Engineer: The binder covers a patch of strands and surrounding loops on Imm1, an immunity protein from Saccharothrix.

The target sequence is: MHGLLIYYFSGDNRADEPVTVDSEVALDDVLSEILANPQPHPTVVYAEIRPTIGLPGLPDHQLKFDLDTQHHVGAVHLFGPKDFLEAGVTSGADDTTAWIALPRQTDTWVPSDVTLYIDRDTEFPKEATLQLSLLRELLHEFMRTGKRPICVG

The starting minibinder, 65 residues long, is: GISKKNKKEIKEVVKKVREEAKKEGYTKLKYFITKPYYGYLVDILVKNDKGKAAFATYYLKEKKD

Backbone model:
């Protein structure tokens, strides 16, 4: 099982260090903690299996997600190498591309008062809103594969 | 605002990332600061001239002057 490195703010004030999860149970425990402690900014996630550059080693990708704990929805932004095909393999592609995850079914109603952020200045488009169960599935797939999840568009 | 102590810390982590990334040819840098409850999240993106990117994230505890 590939691990995830997760940057979030817990209710026990341990914000000095990111959390490493390497099991489905550990990931679900972190998600439960985030749901119990609404975050002041999007959560940042790195897959540990992916290559890094330089020393101390900078990840070649970044996954970010934001949650609305009241409405049980969220959104996911993924930034990574163009082909993003396999964990641990450096591709020959020179470009890094951003993707915003979209639900494969677009019939989900989103309350008008839901706003989800990619960063302080940039909102997710409303059509990128995912039900919490799909966002959870996305993160589990990302942990298993270290690749762009296929459960979303 | 951000305290003088935290401004210094932010400059130090950005400088560290810039220097390491430059050794690998990643000379373009952007960073973003978010002020949460307990301090700051500093999110750094660097790019080379081919558009390849790399990332760093730092938690910094809030410090008073």
């Amino acid at each position: 099982m590939h691990g995830l490195l997760i940057y979030y703010f817990s209710g026990d004030n341990r914000a000095d260090e990111p959390v490493t999860v390497d099991s489905e149970v550990a990931l679900d425990d972190v998600l439960s903690e985030i749901l119990a402690n609404p975050q002041p900014h999007p959560t940042v996630v790195y897959a540990e299996i992916r290559p890094t550059i330089g020393l101390p080693g900078l990840p070649d990708h970044q996954l970010k997600f934001d949650l609305d704990t009241q409405h049980h929805v969220g959104a996911v932004h993924l930034f990574g190498p163009k082909d993003f095909l396999e964990a641990g393999v450096t591709s020959g592609a020179d470009d890094t591309t951003a993707w915003i995850a979209l639900p494969r079914q677009t019939d989900t109603w989103v309350p008008s008062d839901v706003t989800l952020y990619i960063d302080r200045d940039t909102e997710f488009p409303k059509e990128a809103t995912l039900q919490l169960s799909l966002l959870r599935e996305l993160l589990h797939e990302f942990m298993r594969t270290g690749k762009r999840p296929i459960c979303v568009g | 605002g951000i305290s003088k102590k935290n401004k210094k810390e932010i400059k130090e982590v950005v400088k560290k990332v810039r220097e390491e990334a430059k050794k690998e040819g990643y000379t373009k840098l952007k960073y973003f600061i978010t002020k949460p409850y307990y301090g700051y999240l500093v999110d750094i993106l660097v790019k080379n001239d081919k558009g390849k990117a790399a990332f760093a994230t730092y938690y910094l505890k809030e410090k008073k002057d």

Analyst: All structures and mutation effects here are inferred from computed models of the complex, and none is measured. Each mutant is built on and compared with the baseline, the best design so far.

Engineer: Does binding survive V17->I/I33->S/Y37->L/L41->D in the binder?

Analyst: No, it is predicted to weaken sharply, with no reliable bound arrangement. In the baseline, V17 and I33 only graze the target, Y37 hydrogen-bonds to the backbone of target P38, and L41 rests against target H41. Putting polar residues at hydrophobic strand positions may disturb the fold or interface, but no mutation can be singled out.

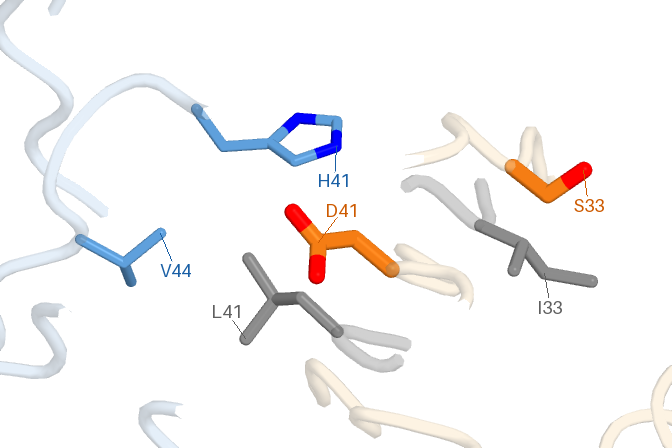
L41->D and I33->S are shown with target H41 and V44, with old side chains gray, new ones orange and target residues blue. Here and below, any dashes link polar atoms that lie close in one sampled model; the text goes by what most predictions agree on, which may be fewer bonds.

Engineer: Is the L45->P mutant a tighter or looser binder?

Analyst: Far looser, by prediction. L45, in the binder's second strand, lies against target F79, while the mutant has no dependable placement. Proline lacks a backbone amide hydrogen and probably disrupts the strand.

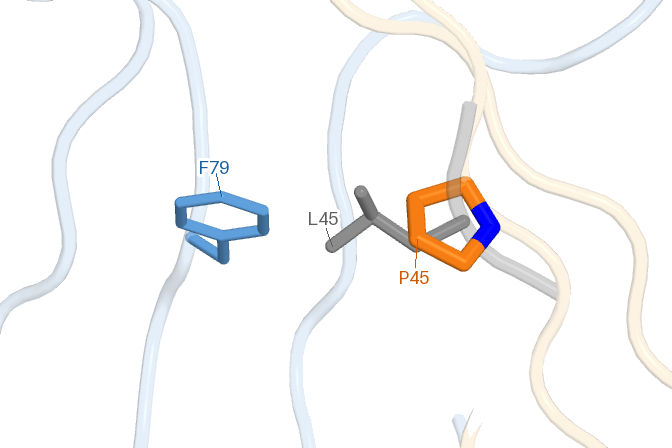
L45->P is shown with target F79.

Engineer: Is Y38->E a gain, a loss or neutral?

Analyst: Neutral in the predictions, so it is not kept. This loop tyrosine touches target F9 and N13, whereas glutamate hydrogen-bonds to N13. Binder T57 also gains a backbone hydrogen bond to target Y7, so polar contacts may offset the lost packing.

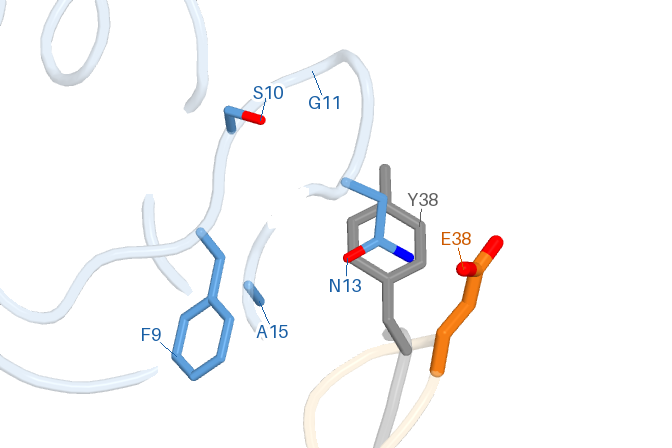
Y38->E is shown with target F9, N13 and A15.

Engineer: Would Y37->Q make it bind any differently?

Analyst: No, essentially no differently, as modelled, and the baseline stays. This loop position loses its bond to target P38, and binder L41 leaves target H41. Neither contact seems essential here.

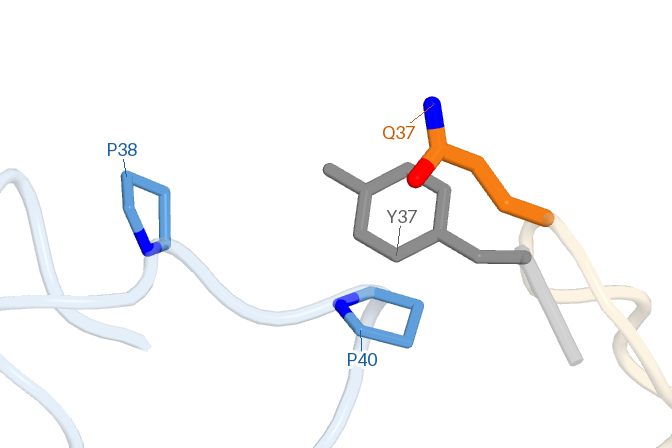
Y37->Q is shown with target P38 and P40.

Engineer: Does I33->Y/L41->V/K50->N/A53->S reduce the binder's hold?

Analyst: Yes, the predicted hold is greatly reduced. Positions 33 and 50 lose faint contacts, while V41 still meets target H41 and S53 bonds to target T96. Binder T57 gains a hydrogen bond to target Q62, but D43 loses its own. Binder T34 also leaves target H41, and G51 loses its backbone pairing with target T96. These scattered losses may explain the drop.

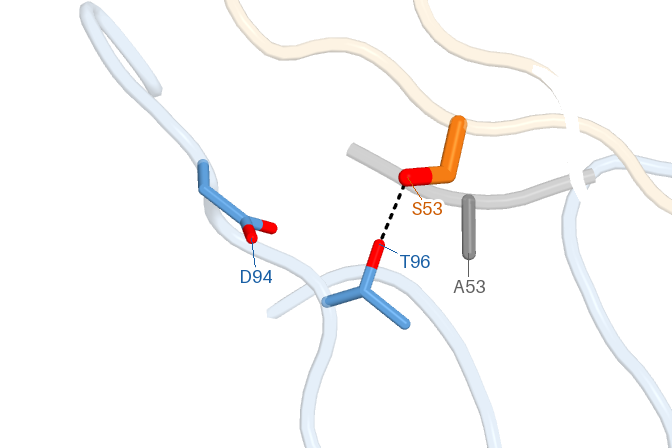
A53->S is shown with target D94 and T96.

Engineer: Does binding survive T34->F/Y38->E/A53->M/L60->F intact?

Analyst: Yes, and it is predicted to improve, so all four enter the baseline. F34, in the first strand, keeps target H41 and adds R120. M53 retains alanine's contacts with target T96, F60 brushes target A15, and E38 has no lasting partner. Binder V17 settles against target L58 and T57 bonds to target Y7, though L45 leaves target F79. Larger nonpolar side chains may fit more snugly, but the credit belongs to the set.

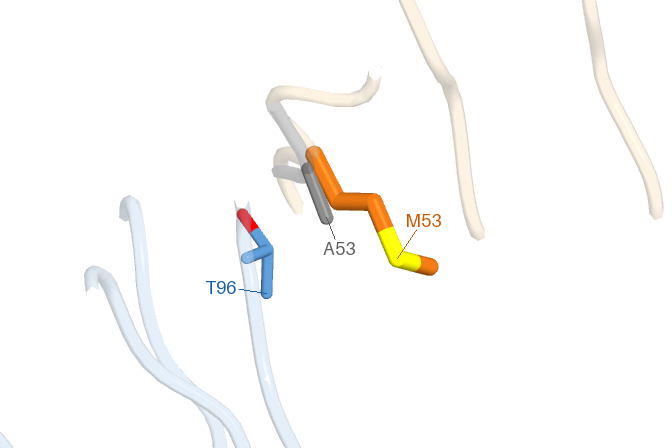
A53->M is shown with target T96.

Engineer: Against that baseline, is K52->Q/F55->L tighter or looser?

Analyst: Much looser in the prediction, with no credible complex. Both sit in the binder's third strand, where K52 touches target D94. F55 nestles among target Y46, D60, H61, Q62 and F79, and pairs its backbone with target P59. Leucine probably cannot fill that pocket as a flat ring does, although K52->Q may contribute.

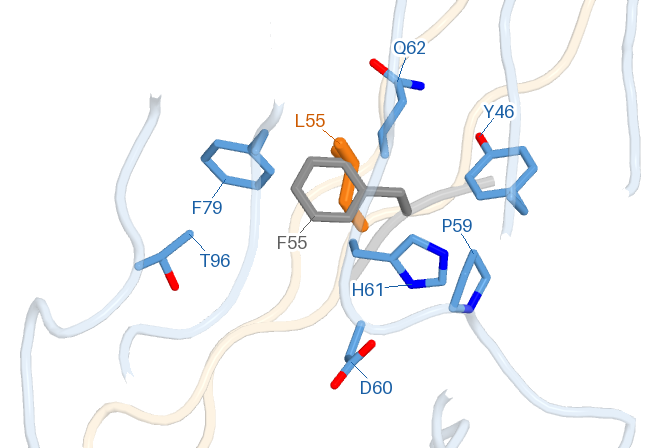
F55->L is shown with target Y46, H61, Q62 and F79.

Engineer: Label E20->F/Y26->P/F55->L/Y58->T as gain, loss or neutral.

Analyst: A large predicted loss, again without a trustworthy placement. In the baseline, helix residue E20 touches target L55, loop residue Y26 touches target I53, and Y58 has no stable partner. F55->L is suspect again, but the proline or the other mutations could also do harm.

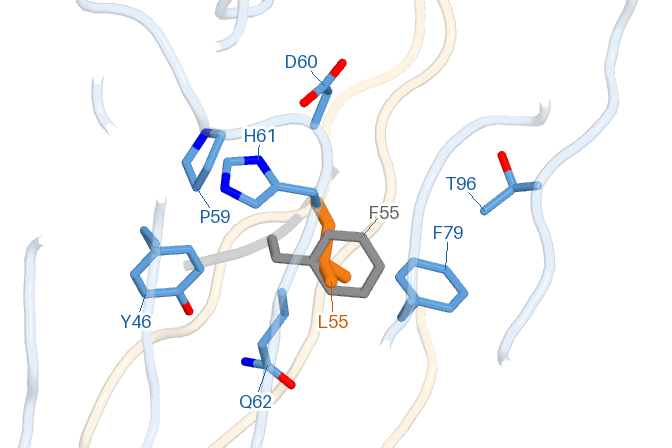
F55->L is shown with target Y46, P59, D60 and F79.

Engineer: Would F55->M alone change binding?

Analyst: Yes, it is expected to bind far more weakly, and no convincing complex forms. This isolates binder position 55. Methionine is hydrophobic but flexible, so the pocket around target Y46 and F79 seems to need phenylalanine's shape too.

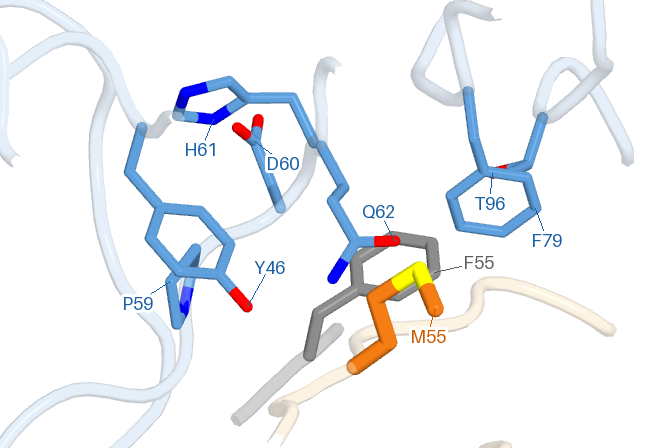
F55->M is shown with target Y46, H61, Q62 and F79.

Engineer: Does Y26->F/F34->T/Y37->N/D43->E loosen the hold?

Analyst: No, the computed hold is about the same, and the baseline stays. Positions 26, 34 and 37 keep their partners. In the second strand, E43 trades aspartate's bond to target Q62 for a salt bridge with target K64. Binder K61 gains a salt bridge with target D16, while V17 leaves target L58. Gains and losses may cancel.

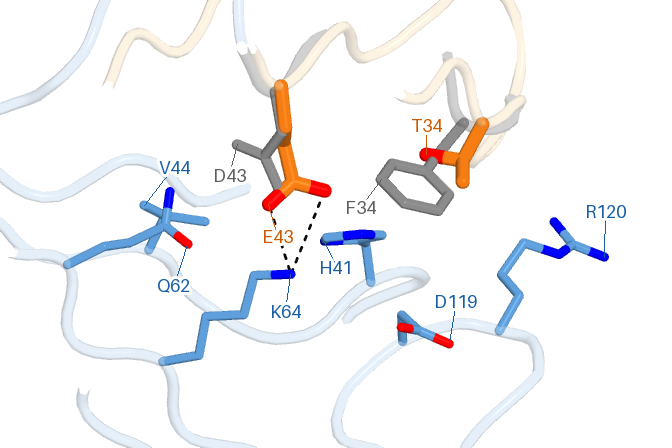
F34->T and D43->E are shown with target H41, Q62, K64 and R120.

Engineer: Does binding survive Y59->F?

Analyst: Yes, and predicted binding improves, so F59 joins the baseline. This third-strand tyrosine hydrogen-bonds to the backbone of target Y7 and Y8. Phenylalanine gives up those bonds, still lies against target Y7, Y8, F9 and A15, and adds D16 and E17, while binder Y37 leaves target P40. A buried hydroxyl must shed water, and its bonds may not repay that cost here.

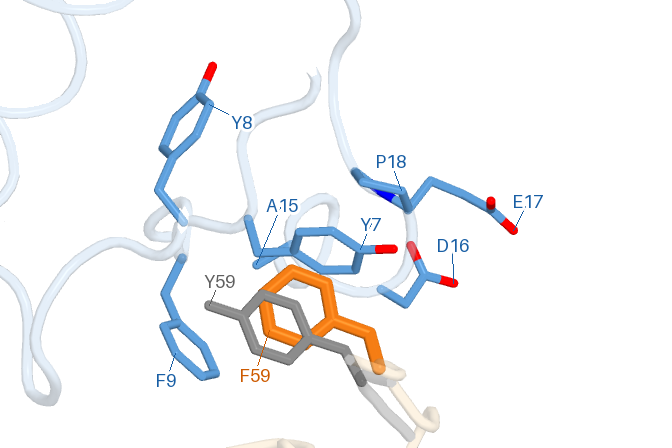
Y59->F is shown with target Y7, Y8, F9 and A15 through P18.

Engineer: Is K52->E/F55->Y tighter or looser?

Analyst: Far looser, as modelled, with no well-defined docking. Glutamate puts a negative charge where K52 touches target D94, and tyrosine adds a hydroxyl to the ring beside target Y46 and F79. Either could hurt.

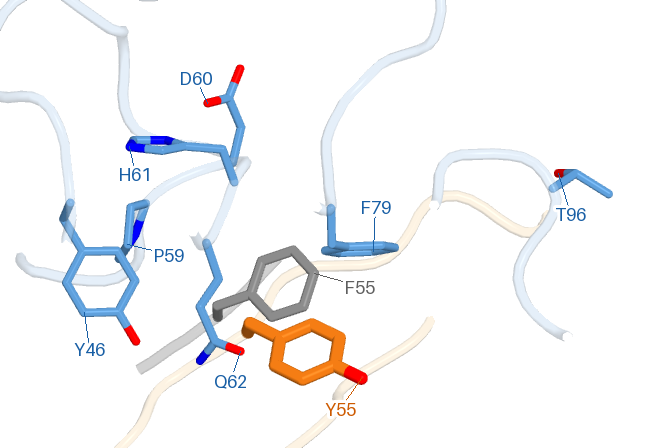
F55->Y is shown with target Y46, H61, Q62 and F79.

Engineer: And F55->Y alone: gain, loss or neutral?

Analyst: A large predicted loss. Tyrosine keeps all of phenylalanine's partners, and binder Y37 replaces F34 against target P40, so the contacts do not explain the drop. The hydroxyl may be costly to bury.

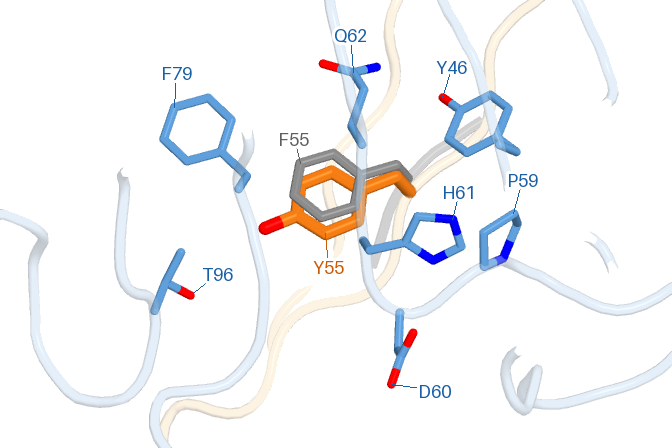
F55->Y is shown with target Y46, P59, D60 and F79.

Engineer: Would Y37->Q/D43->E bind any differently?

Analyst: Yes, more strongly by prediction, and both are carried forward. Where Y37 has no regular partner, Q37 rests on target N13 and pairs with its backbone. E43 exchanges target Q62 for a hydrogen bond to H41 and a salt bridge with K64, plausibly through its longer reach. Each mutation appears in an earlier neutral mutant, so the benefit may depend on their pairing or the surrounding sequence.

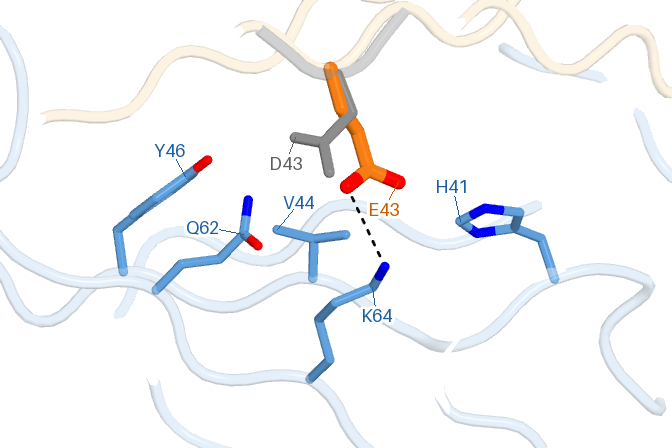
D43->E is shown with target H41, Q62 and K64.

Engineer: Does F34->L reduce the hold?

Analyst: Yes, the predicted hold is reduced. F34 spans target F9, P40 and H41, while leucine reaches only H41, and binder P36 loses target N13. The broad ring seems useful in this baseline, though threonine is tolerated in the earlier combination.

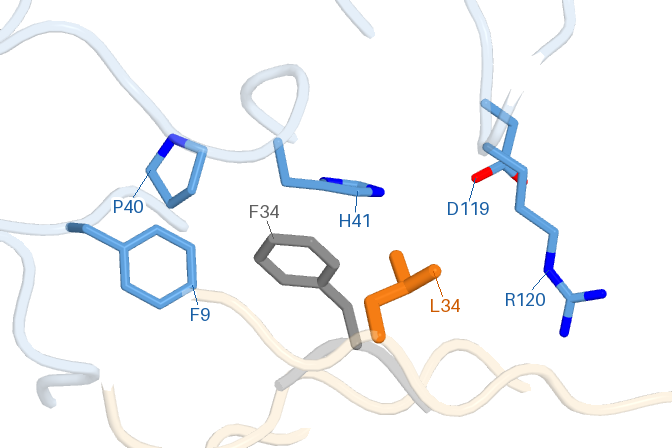
F34->L is shown with target F9, P40 and H41.

Engineer: Does binding survive Y26->F/A54->S/Y58->K/F59->Y?

Analyst: No, it is predicted to weaken greatly, leaving no reliable complex. In the baseline, Y26 touches target I53, A54 sits against target I53 and L58, and Y58 skims target Y7. Serine adds polarity at a nonpolar contact, and F59->Y reverses an earlier gain. Yet previous designs dock with F26 or Y59, which casts suspicion on S54, K58 or the combination.

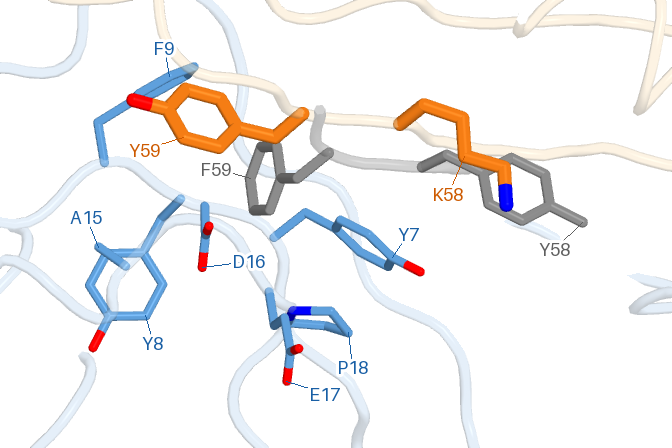
F59->Y and Y58->K are shown with target Y7, Y8, F9 and A15 through P18.

Engineer: Which design is best overall?

Analyst: The one carrying T34->F/Y37->Q/Y38->E/D43->E/A53->M/Y59->F/L60->F, which is predicted to bind far better than the start, with a confidently modelled interface.

Its sequence is: GISKKNKKEIKEVVKKVREEAKKEGYTKLKYFIFKPQEGYLVEILVKNDKGKMAFATYFFKEKKD

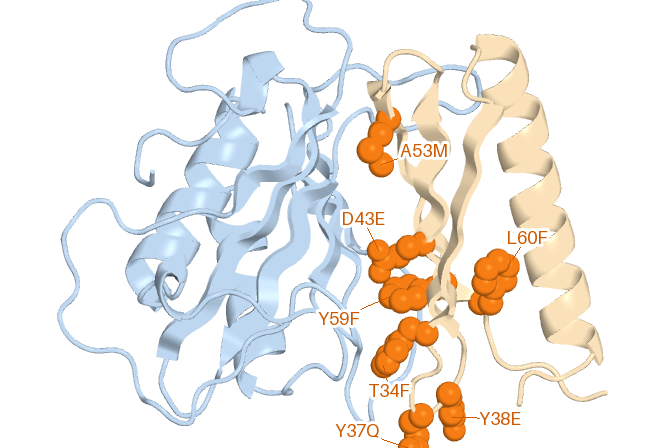
The whole final complex shows the target in pale blue and the binder in pale orange, with side chains that differ from the start as orange spheres.

Engineer: What does this target want from a binder?

Analyst: The predictions favor an interface carried by the binder's third strand, with F55 in the pocket around target Y46 and F79, and F59 against target Y7 to F9 and A15 to P18. Alongside them, binder T57 bonds to target Y7 and Y46, G51 and M53 make backbone bonds to target T96, and A54 meets target I53 and L58, though none of these is tested alone.

Around that strand, they favor phenylalanine at binder position 34 against target F9, P40 and H41. They also favor glutamate at 43, reaching target K64, together with glutamine at 37 beside target N13. They disfavor leucine, methionine or tyrosine at binder position 55, a ring hydroxyl at 59, leucine at 34, and proline in the strand at 45.